Researcher: The starting design is an 85-residue minibinder: SPSNELLLGGLTLAELIFMYVRFSNAQLRRRGIATEDATQEDMTRIVEEFLAKVAQARGDDDDDYLSLLGSEEALEYFRARRRRR
Its target is a putative pre-16S rRNA nuclease from Pseudomonadota: MSLDQALSVPASQQSFLAFDFGLKRTGVAVGNRMLRQATPQATVVAEGDARFAHIEKRIKEWAPDALVVGVPFHPDGASHENTLRAQKFARQLRGRFGLNVYEVDERYSTTEAISAGAKDADAASACIILEQFLRSLP

Structure prediction before any mutation:
Amino acid sequence: MSLDQALSVPASQQSFLAFDFGLKRTGVAVGNRMLRQATPQATVVAEGDARFAHIEKRIKEWAPDALVVGVPFHPDGASHENTLRAQKFARQLRGRFGLNVYEVDERYSTTEAISAGAKDADAASACIILEQFLRSLP
Amino acid sequence: SPSNELLLGGLTLAELIFMYVRFSNAQLRRRGIATEDATQEDMTRIVEEFLAKVAQARGDDDDDYLSLLGSEEALEYFRARRRRR
């Protein structure tokens, strides 16, 4: 996330729900600006539009101020199919739930920090995405 | 740190986040502050009040958490989550 985008995140936005989007599995994490830490939540196992009913339940449970979506790119910054899918997912979240959605460039996330013993790699990846976002905020 | 690690007041990170979201929303509403209008000073004050209340809460008394959670429905859900630790 750029410095300009980080400065535009209102101070009132303190709690966030983050997603590591995939076609069949979407990793979920919840985190808070006060603590600058994220904790994994159960992965959403659903395809197509069915995933949004599950996500709606998570939004009702956690009442986040805004959402975060990880966006993968080629190493040189070029878009690929998963880039476009993640960006479409972010637009769908904005449209369906009326929350701010911040996109995090996954090239700058340290995903190799996921331990081999992680119970749910998708949820762990969502935590890494969210913690990067939280650390970028003033 | 694992999500089950106990932090302030004997609460996990997930529990603190769950409580803080509800507390901060109730405080903004009580003060008549629209979420988009809250300043950094507003949020700092709310965080300080939250942390003070968490520090004073007794881990064995769910009534202490009711003031933080703002409703019996939220308290019931919170209790169910804690039983699964």
How does the binder sit?

Modeller: Its first helix supplies the core, with Leu13 and Ile17 against the target's strands, and Ile17 and Phe18 against target Trp62. The second helix covers target loop residues, including Ala11 and Met34, and the fourth reaches target Glu61 and Trp62. All structures and binding outcomes here are computed predictions, not measurements.

Researcher: Binder Arg81 forms a salt bridge with target Glu61 and touches Trp62. How does histidine in its place look for binding?

Modeller: Unremarkable, with predicted binding about level with the parent, meaning the best design so far. His81 still touches Trp62, and binder Arg84 takes over the salt bridge, which may compensate.

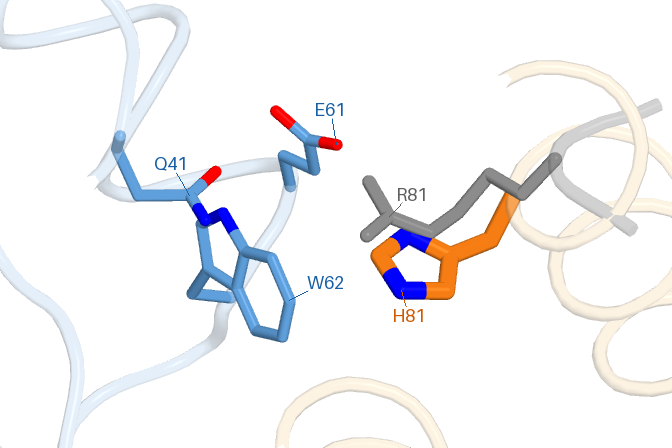
Histidine (orange) in place of binder Arg81 (gray), with target Gln41, Glu61 and Trp62 in blue. In every panel, a dashed line is a polar contact in that particular model; some don't hold up in repeat predictions, and the text doesn't count them.

Researcher: Is threonine in place of that same Arg81 bad news?

Modeller: No, the prediction is neutral, and the parent stays. Thr81 makes no lasting target contact, so the arginine's contacts appear dispensable.

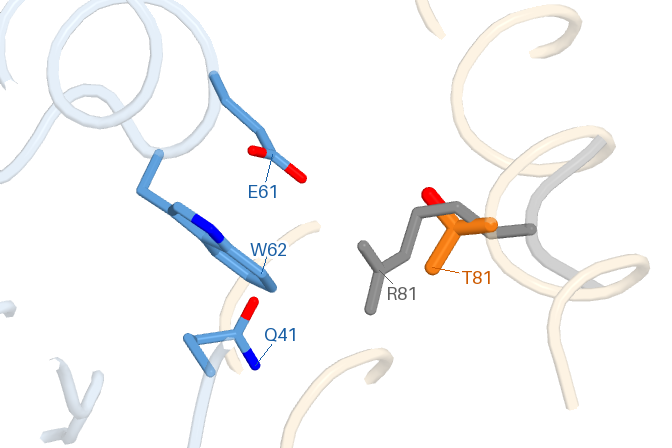
Threonine in place of binder Arg81, with target Gln41, Glu61 and Trp62.

Researcher: Binder Ile17 rests against target Val30, Gly31, Asn32 and Trp62. Does valine in its place leave binding better or worse?

Modeller: Worse, by prediction, and the mutant cannot be placed reliably on the target. Valine is one carbon smaller and may underfill the space between the strand and Trp62.

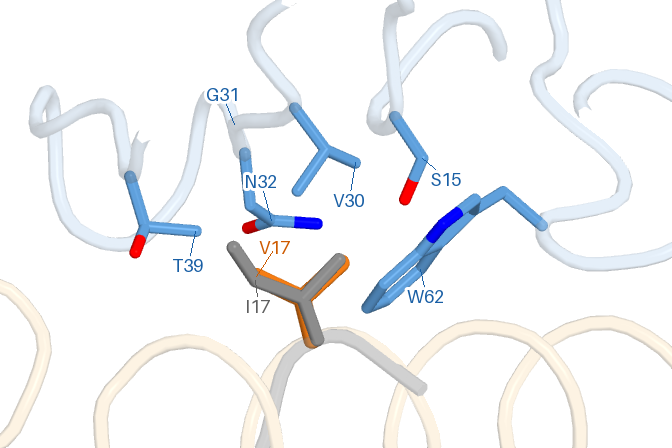
Valine in place of binder Ile17, with target Val30, Gly31, Asn32 and Trp62.

Researcher: Binder Tyr20 lies against target Gln14. Is binding preserved with phenylalanine there?

Modeller: No, predicted binding is reduced, and the docking becomes uncertain. Only the hydroxyl is removed, which suggests that a hydrogen-bonding group suits this polar spot.

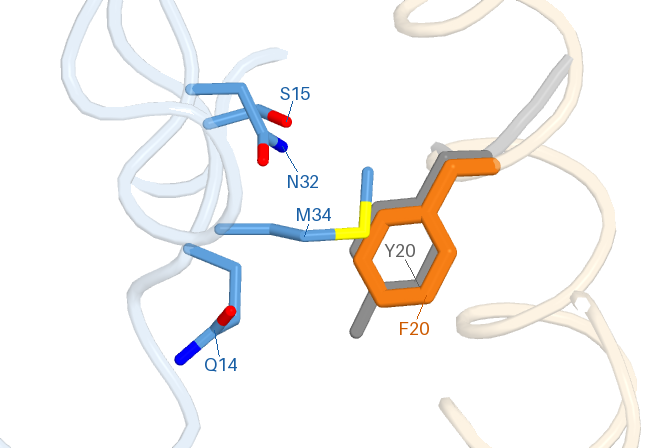
Phenylalanine in place of binder Tyr20, overlaid on the parent's pose, with target Gln14, Asn32 and Met34.

Researcher: Binder Arg22 hydrogen-bonds to the backbone of target Glu61. How does methionine look in its place?

Modeller: Poor; modelled binding deteriorates, and no dependable arrangement emerges. Methionine's side chain cannot donate that hydrogen bond, which is the likely cost.

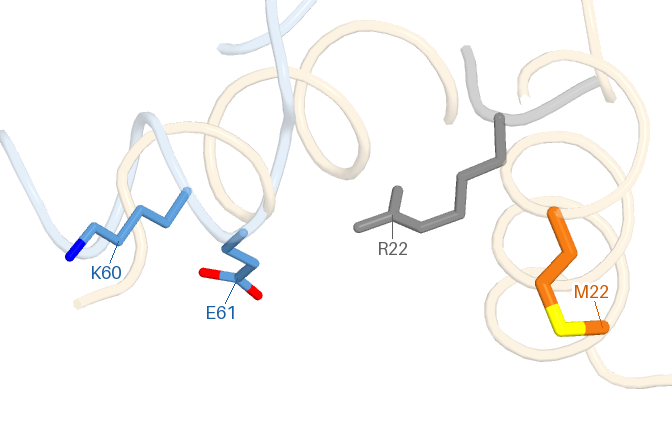
Methionine in place of binder Arg22, overlaid on the parent's pose, with target Lys60 and Glu61.

Researcher: Asn25, on the binder's first helix, only grazes target Asp65. Is lysine there bad news?

Modeller: No, very good news: predicted binding rises sharply, and this mutant becomes the parent. Lys25 hydrogen-bonds to the backbone of target Ala63, and binder Tyr20 gains a hydrogen bond to target Gln14. Lysine's length probably lets it reach the loop, and its charge may suit nearby Asp65.

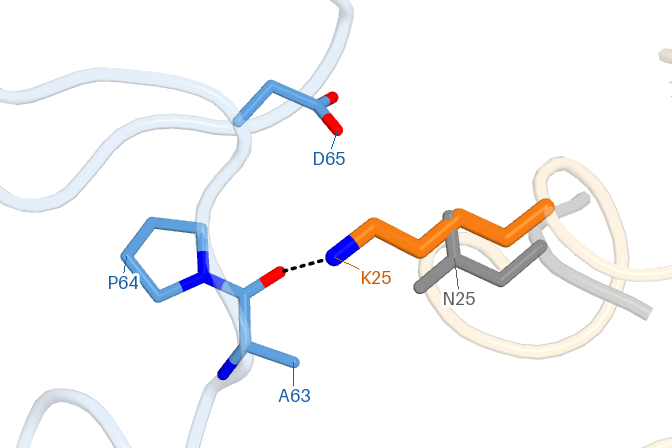
Lysine in place of binder Asn25, with target Ala63, Pro64 and Asp65.

Researcher: Glu36, in a binder loop, has no persistent target contact. Tell me whether tyrosine there binds better or worse than the parent.

Modeller: Far worse, as computed. Tyr36 finds no stable partner either, while binder Val21 loses its packing with target Ala63, and binder Tyr77 with target Glu61. The contacts don't explain how this substitution has so large an effect.

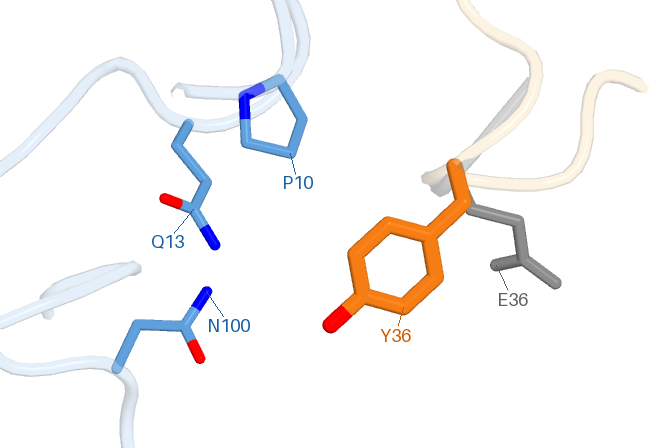
Tyrosine in place of binder Glu36, with target Pro10, Gln13 and Asn100.

Researcher: Take tyrosine in place of Glu36 together with methionine in place of Gln40, which touches target Ala11 from the binder's second helix. Is binding preserved?

Modeller: Yes, essentially preserved in the prediction, so the parent stays. Met40 still touches Ala11, Tyr36 remains unengaged, and binder Tyr20 loses its hydrogen bond. Since Tyr36 alone does badly, Met40 seems to offset it, though the contacts don't show how.

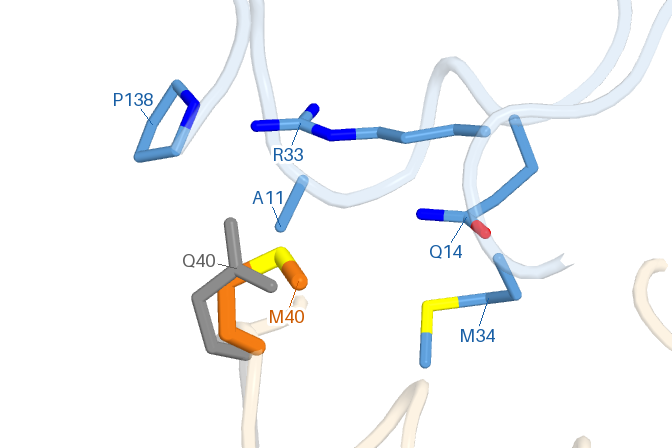
Methionine in place of binder Gln40, with target Ala11, Gln14, Arg33 and Met34.

Researcher: Binder Phe18 leans on target Trp62. How does methionine look there?

Modeller: Very poor; predicted binding falls steeply, and the binder's placement is uncertain. A flexible chain probably cannot replace a rigid aromatic ring against the tryptophan.

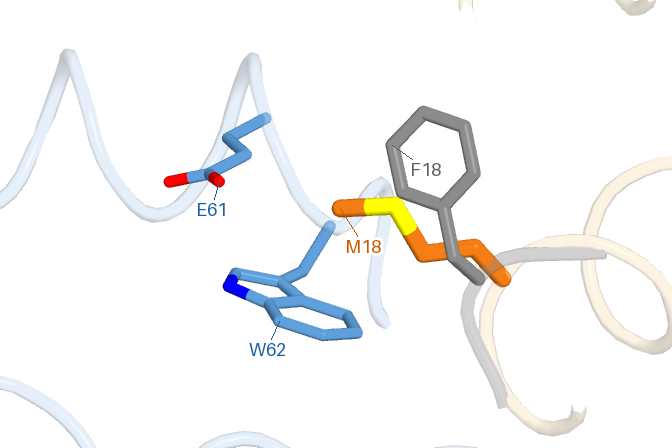
Methionine in place of binder Phe18, with target Glu61 and Trp62.

Researcher: Tyr77, on the binder's fourth helix, touches and hydrogen-bonds to target Glu61. Is arginine in its place bad news?

Modeller: No, it's neutral news for modelled binding, and the parent is kept. Arg77 bonds to the Glu61 backbone, and binder Tyr20 gains contact with target Asn32. One polar contact seems to stand in for another.

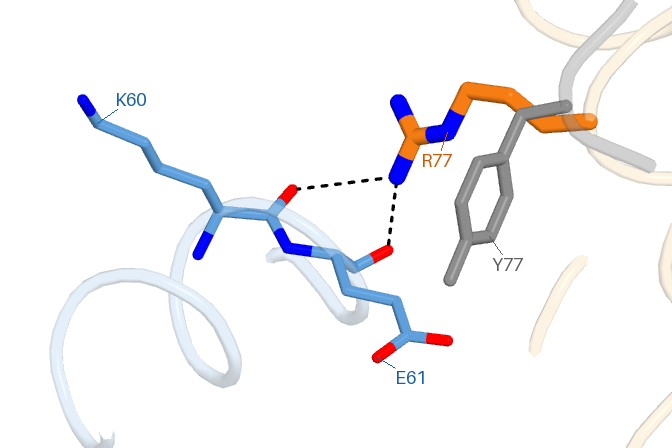
Arginine in place of binder Tyr77, with target Lys60 and Glu61.

Researcher: Binder Arg81 still pairs with target Glu61 and touches Trp62. Does leucine there leave binding better or worse?

Modeller: Better, by prediction, and Leu81 is carried forward. It lies against Trp62, while binder Arg84 bridges to Glu61, binder Phe18 also meets Glu61, and binder Leu16 reaches target Leu35. The binder gives up Tyr77's hydrogen bond and Val21's contact with target Ala63. Histidine allows a similar handover to Arg84 in the earlier parent without a gain, so leucine's greater hydrophobicity may be what helps.

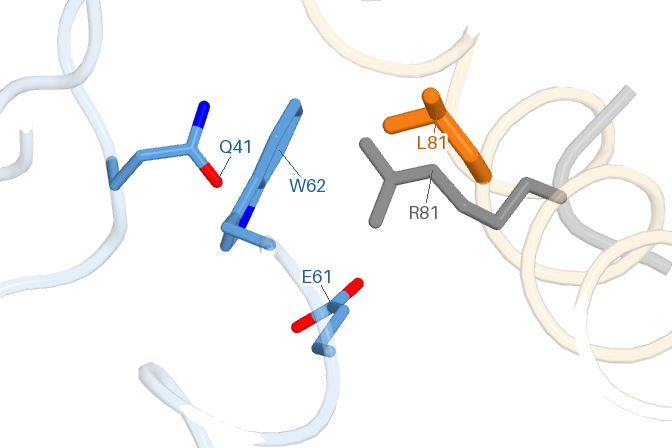
Leucine in place of binder Arg81, with target Gln41, Glu61 and Trp62.

Researcher: Binder Tyr20 now hydrogen-bonds to target Gln14 and touches Met34, while binder Tyr77 rests on target Glu61. Is binding preserved with serine in place of Tyr20 and methionine in place of Tyr77?

Modeller: Preserved and improved, as modelled, making this the new parent. Ser20 hydrogen-bonds to target Asn32, and Met77 keeps the Glu61 contact. Binder Val21 regains target Ala63, though some packing against target Ser12, Met34 and Leu35 goes. A smaller hydroxyl-bearing residue may let the first helix settle, but neither substitution can be credited alone.

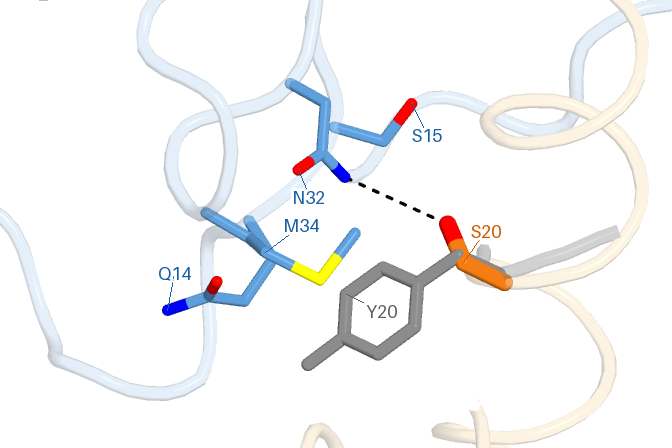
Serine in place of binder Tyr20, with target Gln14, Ser15, Asn32 and Met34.

Researcher: The binder holds target Glu61 through Arg22's hydrogen bond and Arg84's salt bridge. How do valine in place of Arg22 and tyrosine in place of Arg84 look together?

Modeller: Very poor; computed binding deteriorates greatly. Neither new residue keeps hold of the target. Losing both polar links to Glu61 is a plausible cause, though their shares cannot be separated.

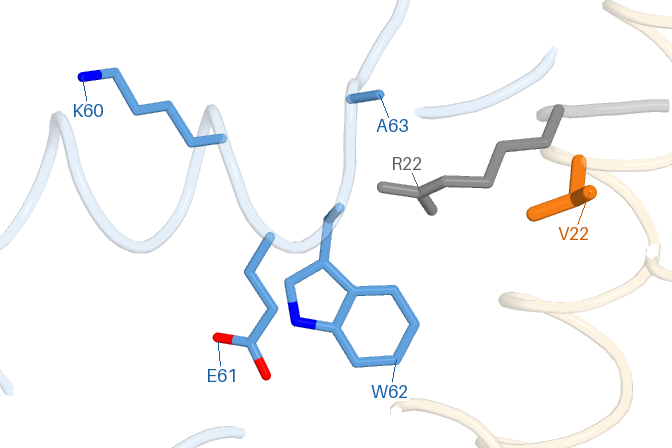
Valine in place of binder Arg22, with target Lys60, Glu61, Trp62 and Ala63.

Researcher: Binder Lys25 bonds to the backbone of target Ala63. Is valine in its place bad news?

Modeller: Yes, predicted binding suffers badly. Val25 makes no lasting contact, and binder Val21 parts from target Ser15. Valine has no side-chain donor and is probably too short to reach the loop.

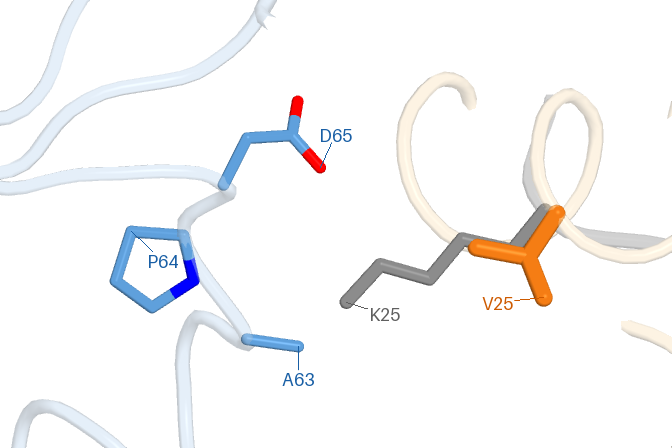
Valine in place of binder Lys25, with target Ala63, Pro64 and Asp65.

Researcher: Binder Val21 nestles against target Ser15 and Ala63. Tell me whether histidine there is better or worse.

Modeller: Worse for modelled binding. His21 keeps both contacts and even adds a hydrogen bond to the Ala63 backbone, but binder Phe18 loses target Glu61. The larger, more polar ring may disturb the helix's fit by more than the bond repays.

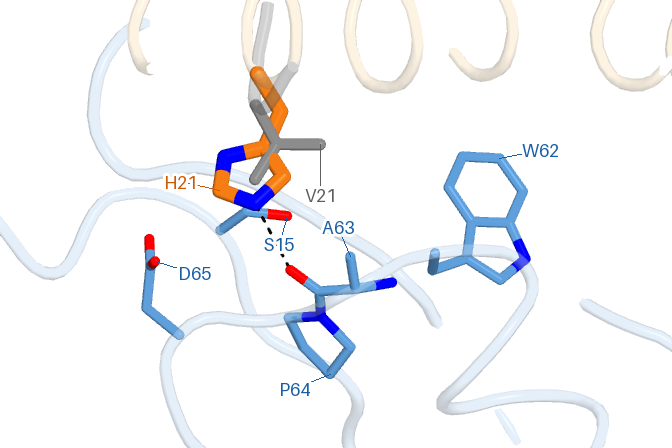
Histidine in place of binder Val21, with target Ser15, Trp62 and Ala63.

Researcher: Binder Ile17 still spans target Val30, Gly31, Asn32 and Trp62. Is binding preserved with phenylalanine there?

Modeller: No, it is predicted to be greatly reduced. Phe17 keeps the strand contacts but loses Trp62, and binder Leu13 slips off target Ala38. With valine also unfavorable, the site seems to need isoleucine's size and shape.

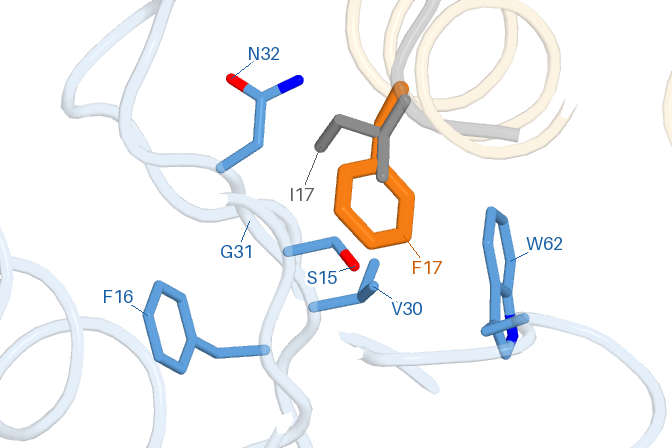
Phenylalanine in place of binder Ile17, with target Val30, Gly31, Asn32 and Trp62.

Researcher: How does isoleucine look in place of binder Lys25, the hydrogen-bond partner of target Ala63?

Modeller: Very poor; expected binding drops sharply. Ile25 doesn't engage the target, and the binder's Phe18 and Val21 lose target Glu61 and Ser15, respectively. As with valine, a branched hydrophobic group apparently cannot replace a long chain ending in an amine.

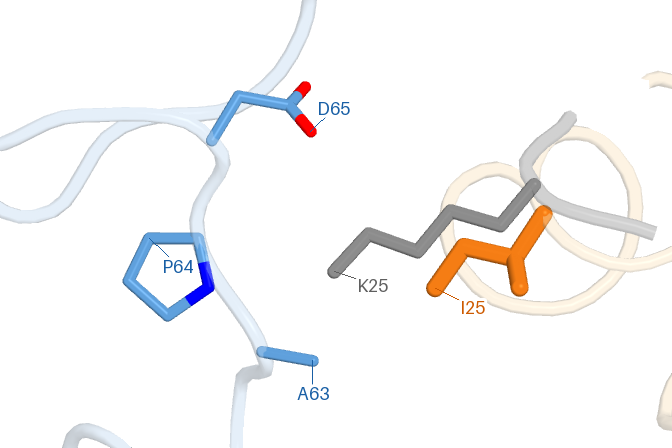
Isoleucine in place of binder Lys25, with target Ala63, Pro64 and Asp65.

Researcher: Which design comes out best overall?

Modeller: The one carrying Ser20, Lys25, Met77 and Leu81. It is predicted to bind far better than the start, with a confidently modelled interface.
Its sequence is: SPSNELLLGGLTLAELIFMSVRFSKAQLRRRGIATEDATQEDMTRIVEEFLAKVAQARGDDDDDYLSLLGSEEALEMFRALRRRR

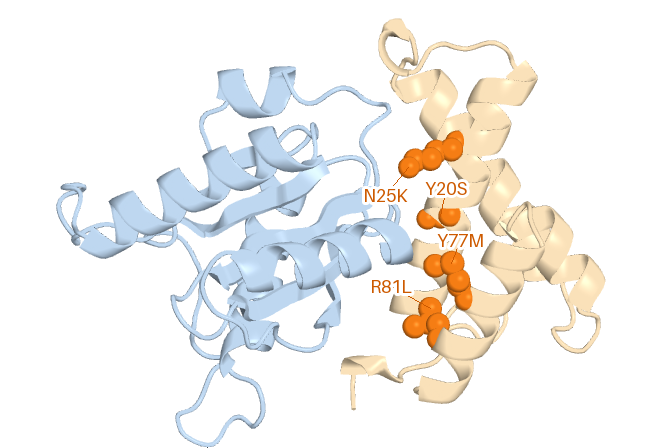
The final complex, with the target pale blue, the binder pale orange and the side chains that differ from the start as orange spheres.

Researcher: So what does this target want from a binder?

Modeller: The predictions favor a closely fitted first helix, with Leu13 on the target's strands, isoleucine at 17, an aromatic ring at 18 against target Trp62, and compact valine at 21. Beside that core, they favor long, positively charged donors, binder Arg22 and Lys25, reaching the target backbone at Glu61 and Ala63. Binder position 20 appears to prefer a hydroxyl.

The second helix covers target Ala11 and Met34. On the fourth, the predictions favor leucine at 81 against target Trp62, with Arg84 pairing with target Glu61, while position 77 is more tolerant. They argue against resizing Ile17, removing the ring at 18, histidine at 21, hydrophobic replacements at 22 or 25, and tyrosine alone at 36.